# Side-chain swaps in a minibinder against a DUF192 domain-containing protein

The target was a DUF192 domain-containing protein, possibly represented here by a single domain.

Target sequence: MARRRWRDGRGTLGVPGGTGARGTTVPLEIAASYRARTRGLLGRTSLDGAMLLSPANSVHTFGMRIPIDVAYLDRRLTVLSVRTMRPGRLGLPRPRARHVLEAEAGAMAGWGVRAGVRVELTANG

The 68-residue starting minibinder: EKEKEKEKKKDEIFLEAMKAGAAGNFEKVKEYAKDDPKLLAFLEAMSPKQQELFLEFLKAMLKLLEEQ

Predicted starting complex, target first:
């Protein structure tokens, strides 16, 4: 399997729709460097779309003032689980997770991000 | 290219911060974060419990890197 090397920047999250429905696309911020993945959403009060931490199998909400949704993704970009996390918490490492998506609480349900869904991640450029 | 190399070196220094964190050395993590004022201020404001959880987060990232 060819490995995609992500770089800090922007992109697009694509979520397939249900039967007969068009998919959803949202803006994506990409945190690929060690520093960016460590910071996560630190200091943010809002997020337009989602943030990708890659590679990652854990996440924190320290420094947050609002709850967030987190989705753990496997190597094939299939959602393993989605959790809503309160501020000041650690999402324990998931053995199969290789990417983490973060969004404002409730956003992932609205986009159709749930266990079993395979998402698309596209980097700008 | 000089800026790309500079960012790579900064990120490699942060890898050492993750190693220090995995070893339980929170003060060393703060030293490596000194050129990131928002992150440093956040680290300095953490309770002892938050520090422990943050170090576990760094440990998880390091383990994932070692699987590569």
């Amino acid at each position: 399997m060819a490995r995609r090397r992500w770089r800090d920047g922007r992109g697009t999250l694509g979520v397939p729709g249900g039967t007969g429905a068009r998919g959803t696309t949202v803006p994506l911020e990409i945190a690929a460097s060690y520093r960016a993945r460590t910071r996560g959403l630190l200091g943010r009060t809002s997020l337009d779309g989602a943030m990708l931490l890659s590679p990652a199998n854990s996440v924190h909400t320290f420094g947050m003032r609002i709850p967030i949704d987190v989705a753990y993704l496997d190597r094939r970009l299939t959602v393993l689980s989605v959790r809503t996390m309160r501020p000041g918490r650690l999402g324990l490492p998931r053995p199969r997770a290789r990417h983490v998506l973060e969004a404002e609480a409730g956003a992932m349900a609205g986009w159709g991000v749930r266990a079993g869904v395979r998402v698309e991640l596209t980097a700008n450029g | 290219e000089k800026e790309k190399e500079k960012e790579k070196k900064k990120d490699e220094i942060f890898l050492e911060a993750m190693k220090a964190g995995a070893a339980g050395n929170f003060e060393k993590v703060k030293e490596y974060a000194k050129d990131d004022p928002k992150l440093l201020a956040f680290l300095e404001a953490m309770s002892p419990k938050q520090q422990e959880l943050f170090l576990e987060f760094l440990k998880a990232m390091l383990k994932l890197l070692e699987e590569q």

The site on the target combined a helix bearing Tyr34, Thr38 and three arginines (Arg35, Arg37 and Arg39) with loops presenting Leu42, His60, Phe62 and Leu90. All structures and changes in binding described here were predicted, not measured.

Each step made one swap in the binder and compared the result with the reference, the best design up to that point.

## Step 1: Leu65→Phe

Leu65→Phe appeared detrimental to predicted binding. Leucine, near the end of the binder's fourth helix, had rested against target Tyr34, whereas the variant could not be placed with confidence. The rigid ring may have been too bulky here, and leucine stayed.

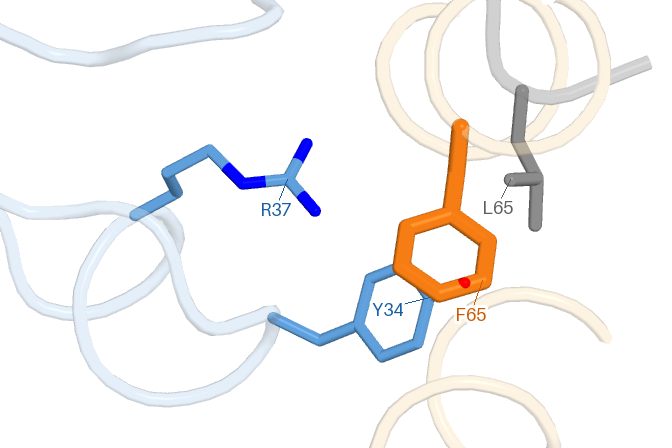
Leu65→Phe laid onto the reference pose, with the old side chain gray, the new one orange and target Tyr34 and Arg37 blue. Dashes in these pictures mark polar contacts in a single prediction; the discussion ignores those that don't recur across predictions.

## Step 2: Leu65→Val

Against the target, the Leu65→Val variant was predicted to perform on par with the reference. The shorter valine still reached target Tyr34, suggesting that leucine's full length was unnecessary. The reference did not change.

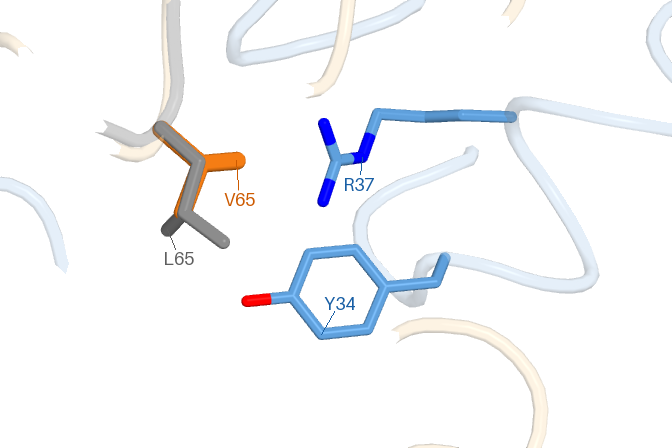
Leu65→Val beside target Tyr34 and Arg37.

## Step 3: Phe14→Trp

What Phe14→Trp did to modelled binding was strengthen it. In the binder's first helix, phenylalanine had lain against target Tyr34, Arg35 and Thr38. Tryptophan kept all three contacts and added a hydrogen bond to Thr38, a plausible source of the gain, since its ring carries an NH donor that phenylalanine lacks.

Binder Lys10 also ceased to sit near the like charge of target Arg35, and binder Asp36 stopped leaning on that arginine. This variant became the reference.

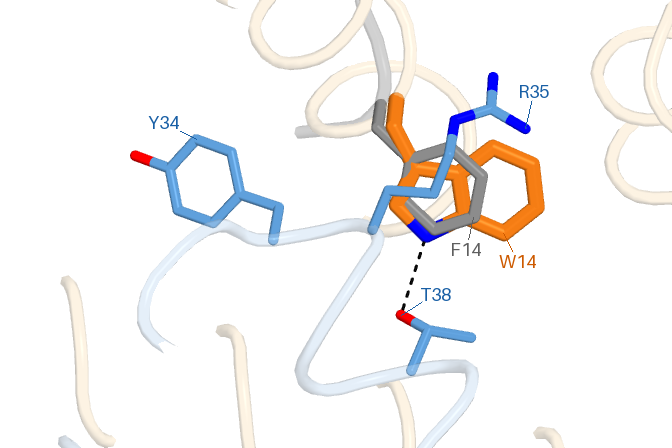
Phe14→Trp with target Tyr34, Arg35 and Thr38.

## Step 4: Leu58→Gln

Leu58→Gln appeared highly detrimental to computed binding and was dropped. This fourth-helix leucine had only grazed target Thr38, yet glutamine left the binder without a reliable pose. So slight a contact does not explain the loss, though leucine may have supported the binder's own fold.

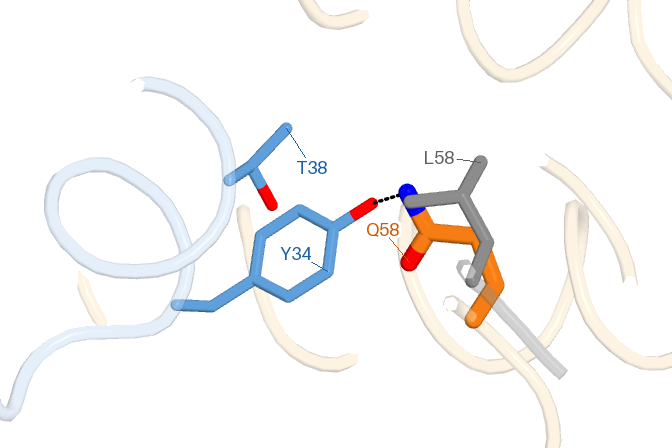
Leu58→Gln near target Tyr34 and Thr38.

## Step 5: Leu65→Ser

In the predictions, the Leu65→Ser variant performed about as well as the reference. Serine preserved the contact with target Tyr34 and hydrogen-bonded to Arg37, while binder Met61 traded target Thr38 for Ala56. Position 65 seemed to accept smaller side chains, polar or not, without benefiting from them. Leucine was retained.

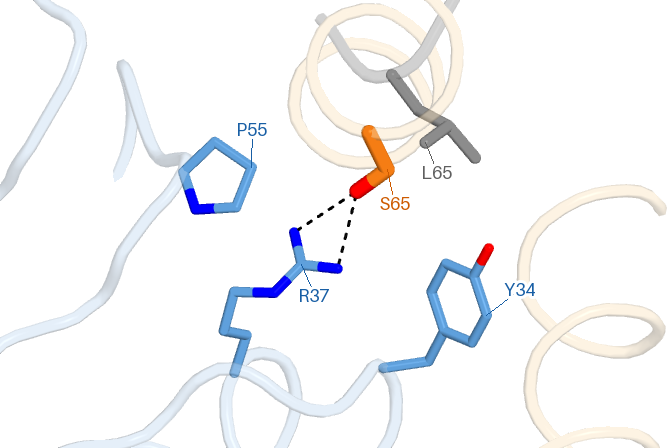
Leu65→Ser with target Tyr34, Arg37 and Pro55.

## Step 6: Gln50→Met

Gln50→Met left predicted binding essentially as it was. Both side chains met target Phe62 from the fourth helix, but in the variant binder Met46 lost touch with that ring. Any benefit from a more hydrophobic side chain may thus have been cancelled, and glutamine stayed.

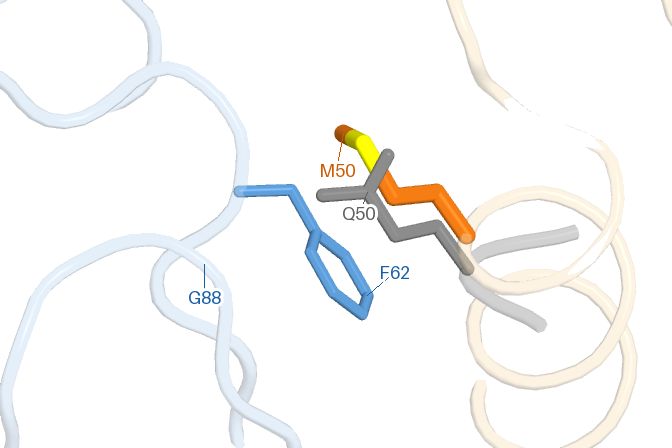
Gln50→Met near target Phe62 and Gly88.

## Step 7: Phe42→Ala

Phe42→Ala appeared beneficial to modelled binding. From the third helix, phenylalanine had touched target Leu42, Phe62 and Gly63, while alanine reached only Leu42. The contacts alone do not explain the gain, but removing the ring may have eased crowding. Ala42 joined Trp14 in the reference.

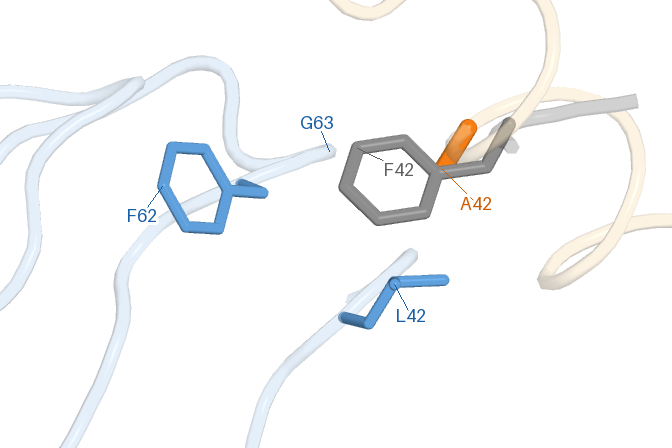
Phe42→Ala with target Leu42, Phe62 and Gly63.

## Step 8: Met18→Asp

The Met18→Asp variant was computed to perform far worse than the reference and was discarded. Methionine in the first helix had nestled against target Tyr34. Aspartate merely brushed Tyr34 and Thr38, and binder Trp14 lost its hydrogen bond to Thr38. A short, charged group was probably a poor substitute for a flexible, nonpolar one beside an aromatic ring.

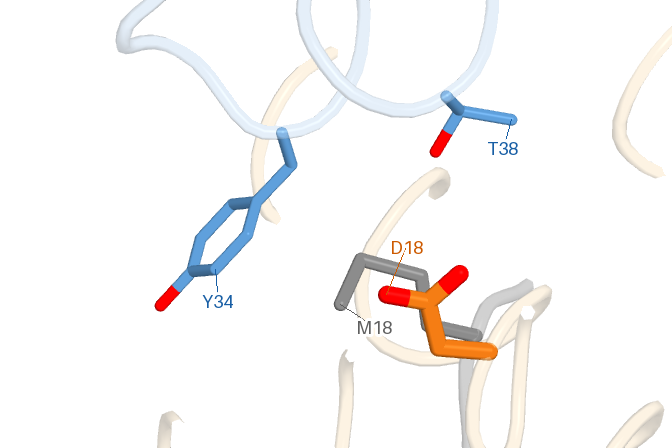
Met18→Asp beside target Tyr34 and Thr38.

## Step 9: Asp35→Lys

What Asp35→Lys did to predicted binding was weaken it. The aspartate, in a binder loop, had formed a salt bridge with target Arg35, which the positively charged lysine hardly contacted. The disturbance seemed to spread, as binder Trp14 and Phe54 both lost their hold on target Thr38. Aspartate was kept.

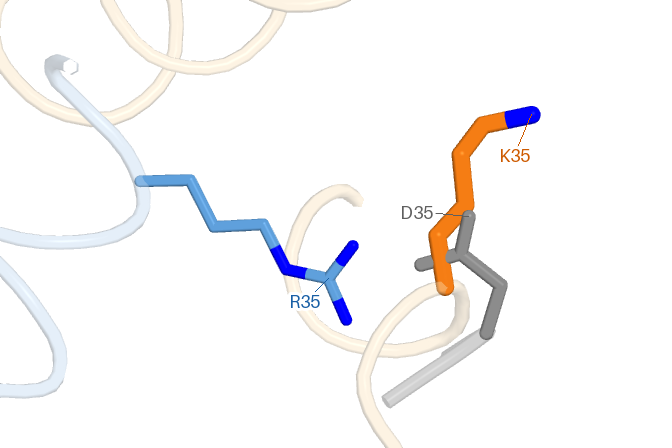
Binder Asp35→Lys beside target Arg35.

## Step 10: Asp36→Gln

Asp36→Gln appeared to benefit computed binding. In the same loop, aspartate's salt bridge to target Arg39 gave way to a hydrogen bond from glutamine, which also lay against target Arg35. Binder Lys10 and Asp11 gained contact with Arg35 too, so closer packing around that arginine may have outweighed the lost charge pair. Gln36 was carried forward.

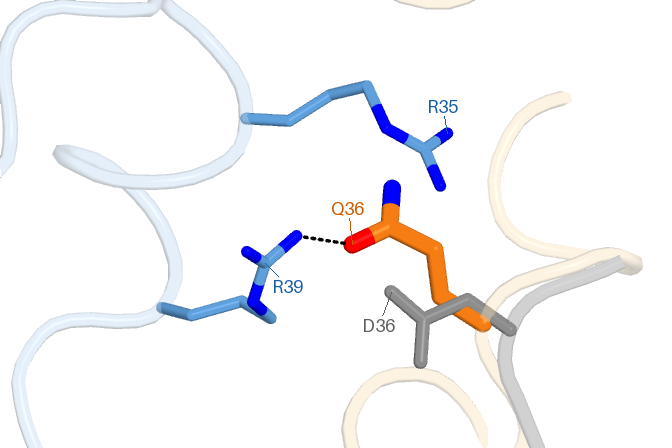
Asp36→Gln with target Arg35 and Arg39.

## Step 11: Leu15→Trp

Against the target, the Leu15→Trp variant was predicted to fare far worse than the reference. Leucine in the first helix had pressed on target Tyr34, but tryptophan found no stable contact and the binder adopted another pose. The large ring probably did not fit, and the swap was dropped.

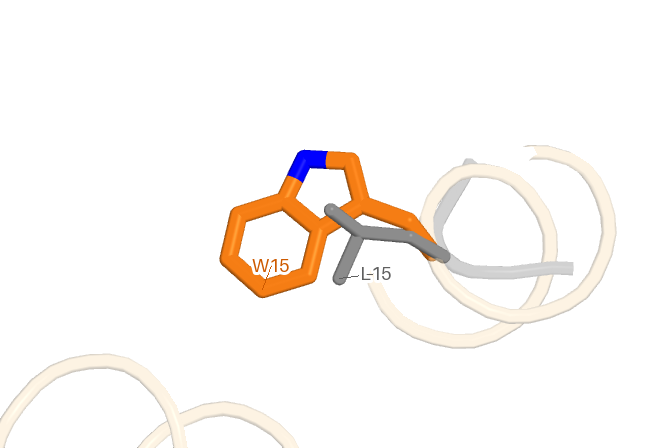
Leu15→Trp, with the old binder laid onto the new pose and no target residue near enough to draw.

## Step 12: Phe57→Lys

Phe57→Lys greatly weakened modelled binding. From the fourth helix, phenylalanine had spanned target Thr38, Ser58, Val59, His60 and Leu90. With lysine, no dependable pose emerged, likely because a flexible, charged chain could not fill this largely uncharged patch as the ring had. Phenylalanine stayed.

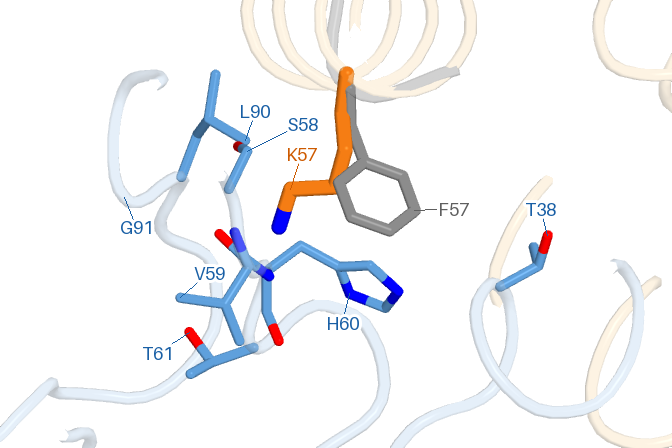
Phe57→Lys laid onto the reference pose, among target residues including Thr38, Val59, His60 and Leu90.

## Step 13: Lys10→Asp

Lys10→Asp appeared harmful to predicted binding and was not kept. The first-helix lysine had touched target Arg35 despite their like charges. Aspartate also touched it but formed no salt bridge, and binder Asp11 no longer packed against it. That loss may have mattered more than the relief from repulsion.

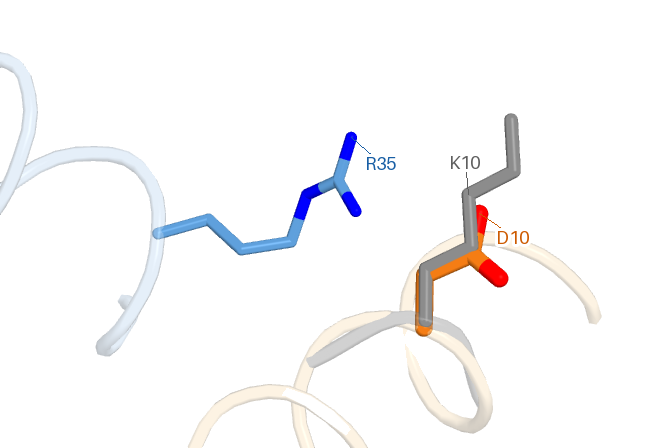
Lys10→Asp beside target Arg35.

## Step 14: Asp11→Leu

In the modelling, the Asp11→Leu variant performed far worse than the reference. Aspartate in the first helix had contacted target Ser33, Tyr34 and Arg35, hydrogen-bonding to the backbone of the latter two. A leucine side chain cannot make such bonds, which may be why the variant had no convincing placement. Aspartate remained.

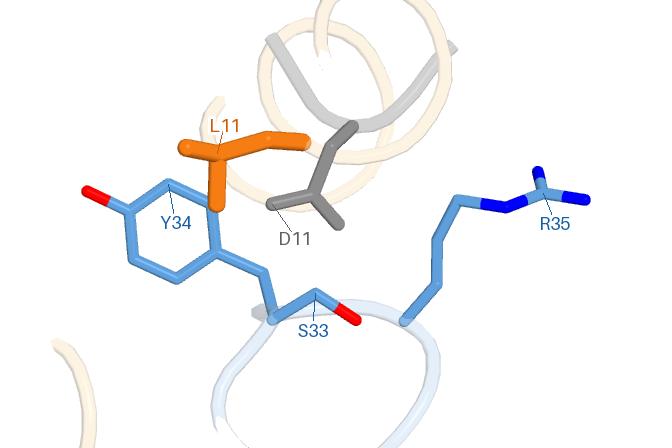
Asp11→Leu laid onto the reference pose, with target Ser33, Tyr34 and Arg35.

## Step 15: Asp11→Asn

What Asp11→Asn did to expected binding was weaken it severely. Although close to aspartate in size, asparagine kept neither the backbone hydrogen bonds nor any consistent target contact, and the pose changed. Together with the leucine result, this suggested a need for the carboxylate itself, a group well suited to the free backbone NH groups at the start of a helix. The reference stood.

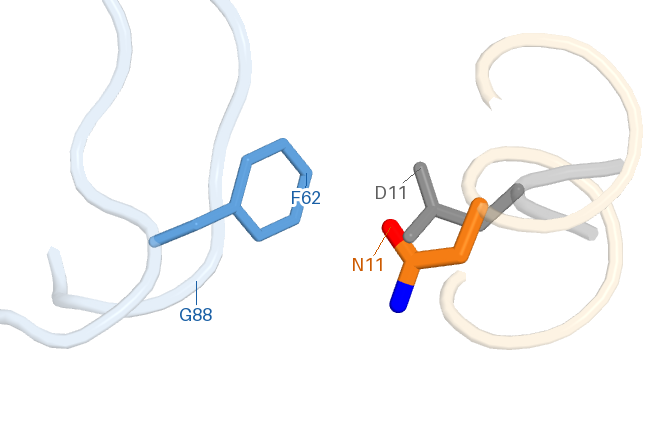
Asp11→Asn, with the old binder laid onto the new pose and target Phe62 and Gly88 drawn.

## Step 16: Trp14→Asp

Trp14→Asp appeared very damaging to predicted binding and was discarded. Tryptophan had covered target Tyr34, Arg35 and Thr38 and hydrogen-bonded to the last. Aspartate made no lasting contact, and the binder sat differently. Even beside an arginine, this position seemed to need aromatic surface more than negative charge.

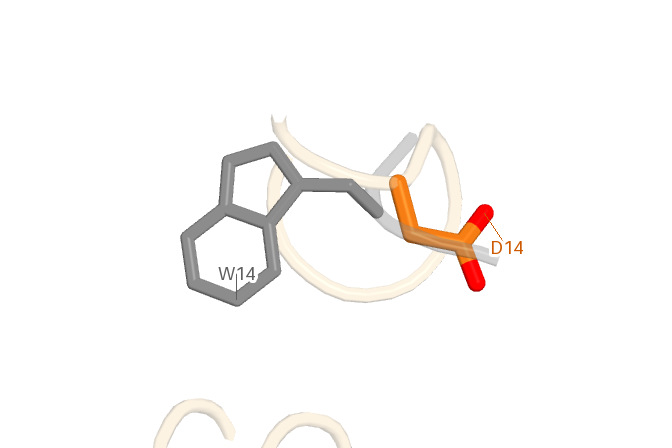
Trp14→Asp, with the old binder laid onto the new pose and no target residue within drawing range.

## The final design

The best design carried Phe14→Trp, Phe42→Ala and Asp36→Gln. It ranked far above the start in predicted binding, and its interface was modelled with confidence.

Final sequence: EKEKEKEKKKDEIWLEAMKAGAAGNFEKVKEYAKDQPKLLAALEAMSPKQQELFLEFLKAMLKLLEEQ

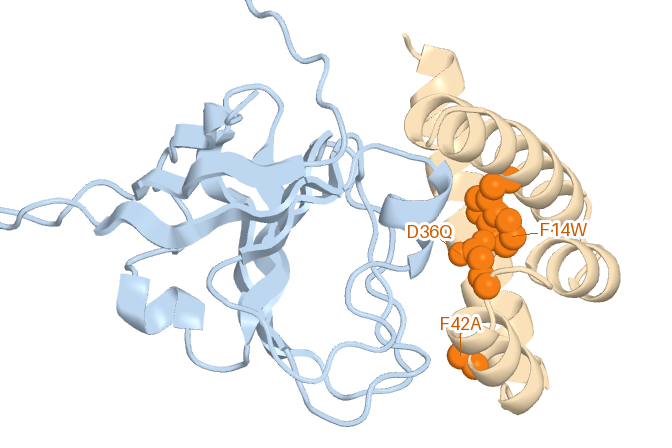
The final complex, with the target pale blue, the binder pale orange and the side chains that differ from the start as orange spheres.

## What this target wants from a binder

Along the target's helix, the predictions favored a binder with aspartate at 11 to bond to the backbone, tryptophan at 14 to pack and reach Thr38, and nonpolar Leu15 and Met18 against Tyr34. On the binder's fourth helix, they favored aromatic Phe57 between the target's helix and loops, with hydrophobic Leu58 next to it.

Near the target's arginines, charge alone was a poor guide: the preferred binder residues were acidic Asp35, neutral Gln36 and basic Lys10. Binder position 42 did better with a small side chain, while 50 tolerated methionine and 65 tolerated valine or serine.

The predictions argued against large rings at binder positions 15 and 65, against charged or polar replacements like those tried at 14, 18, 57 and 58, and against giving up the carboxylate at 11.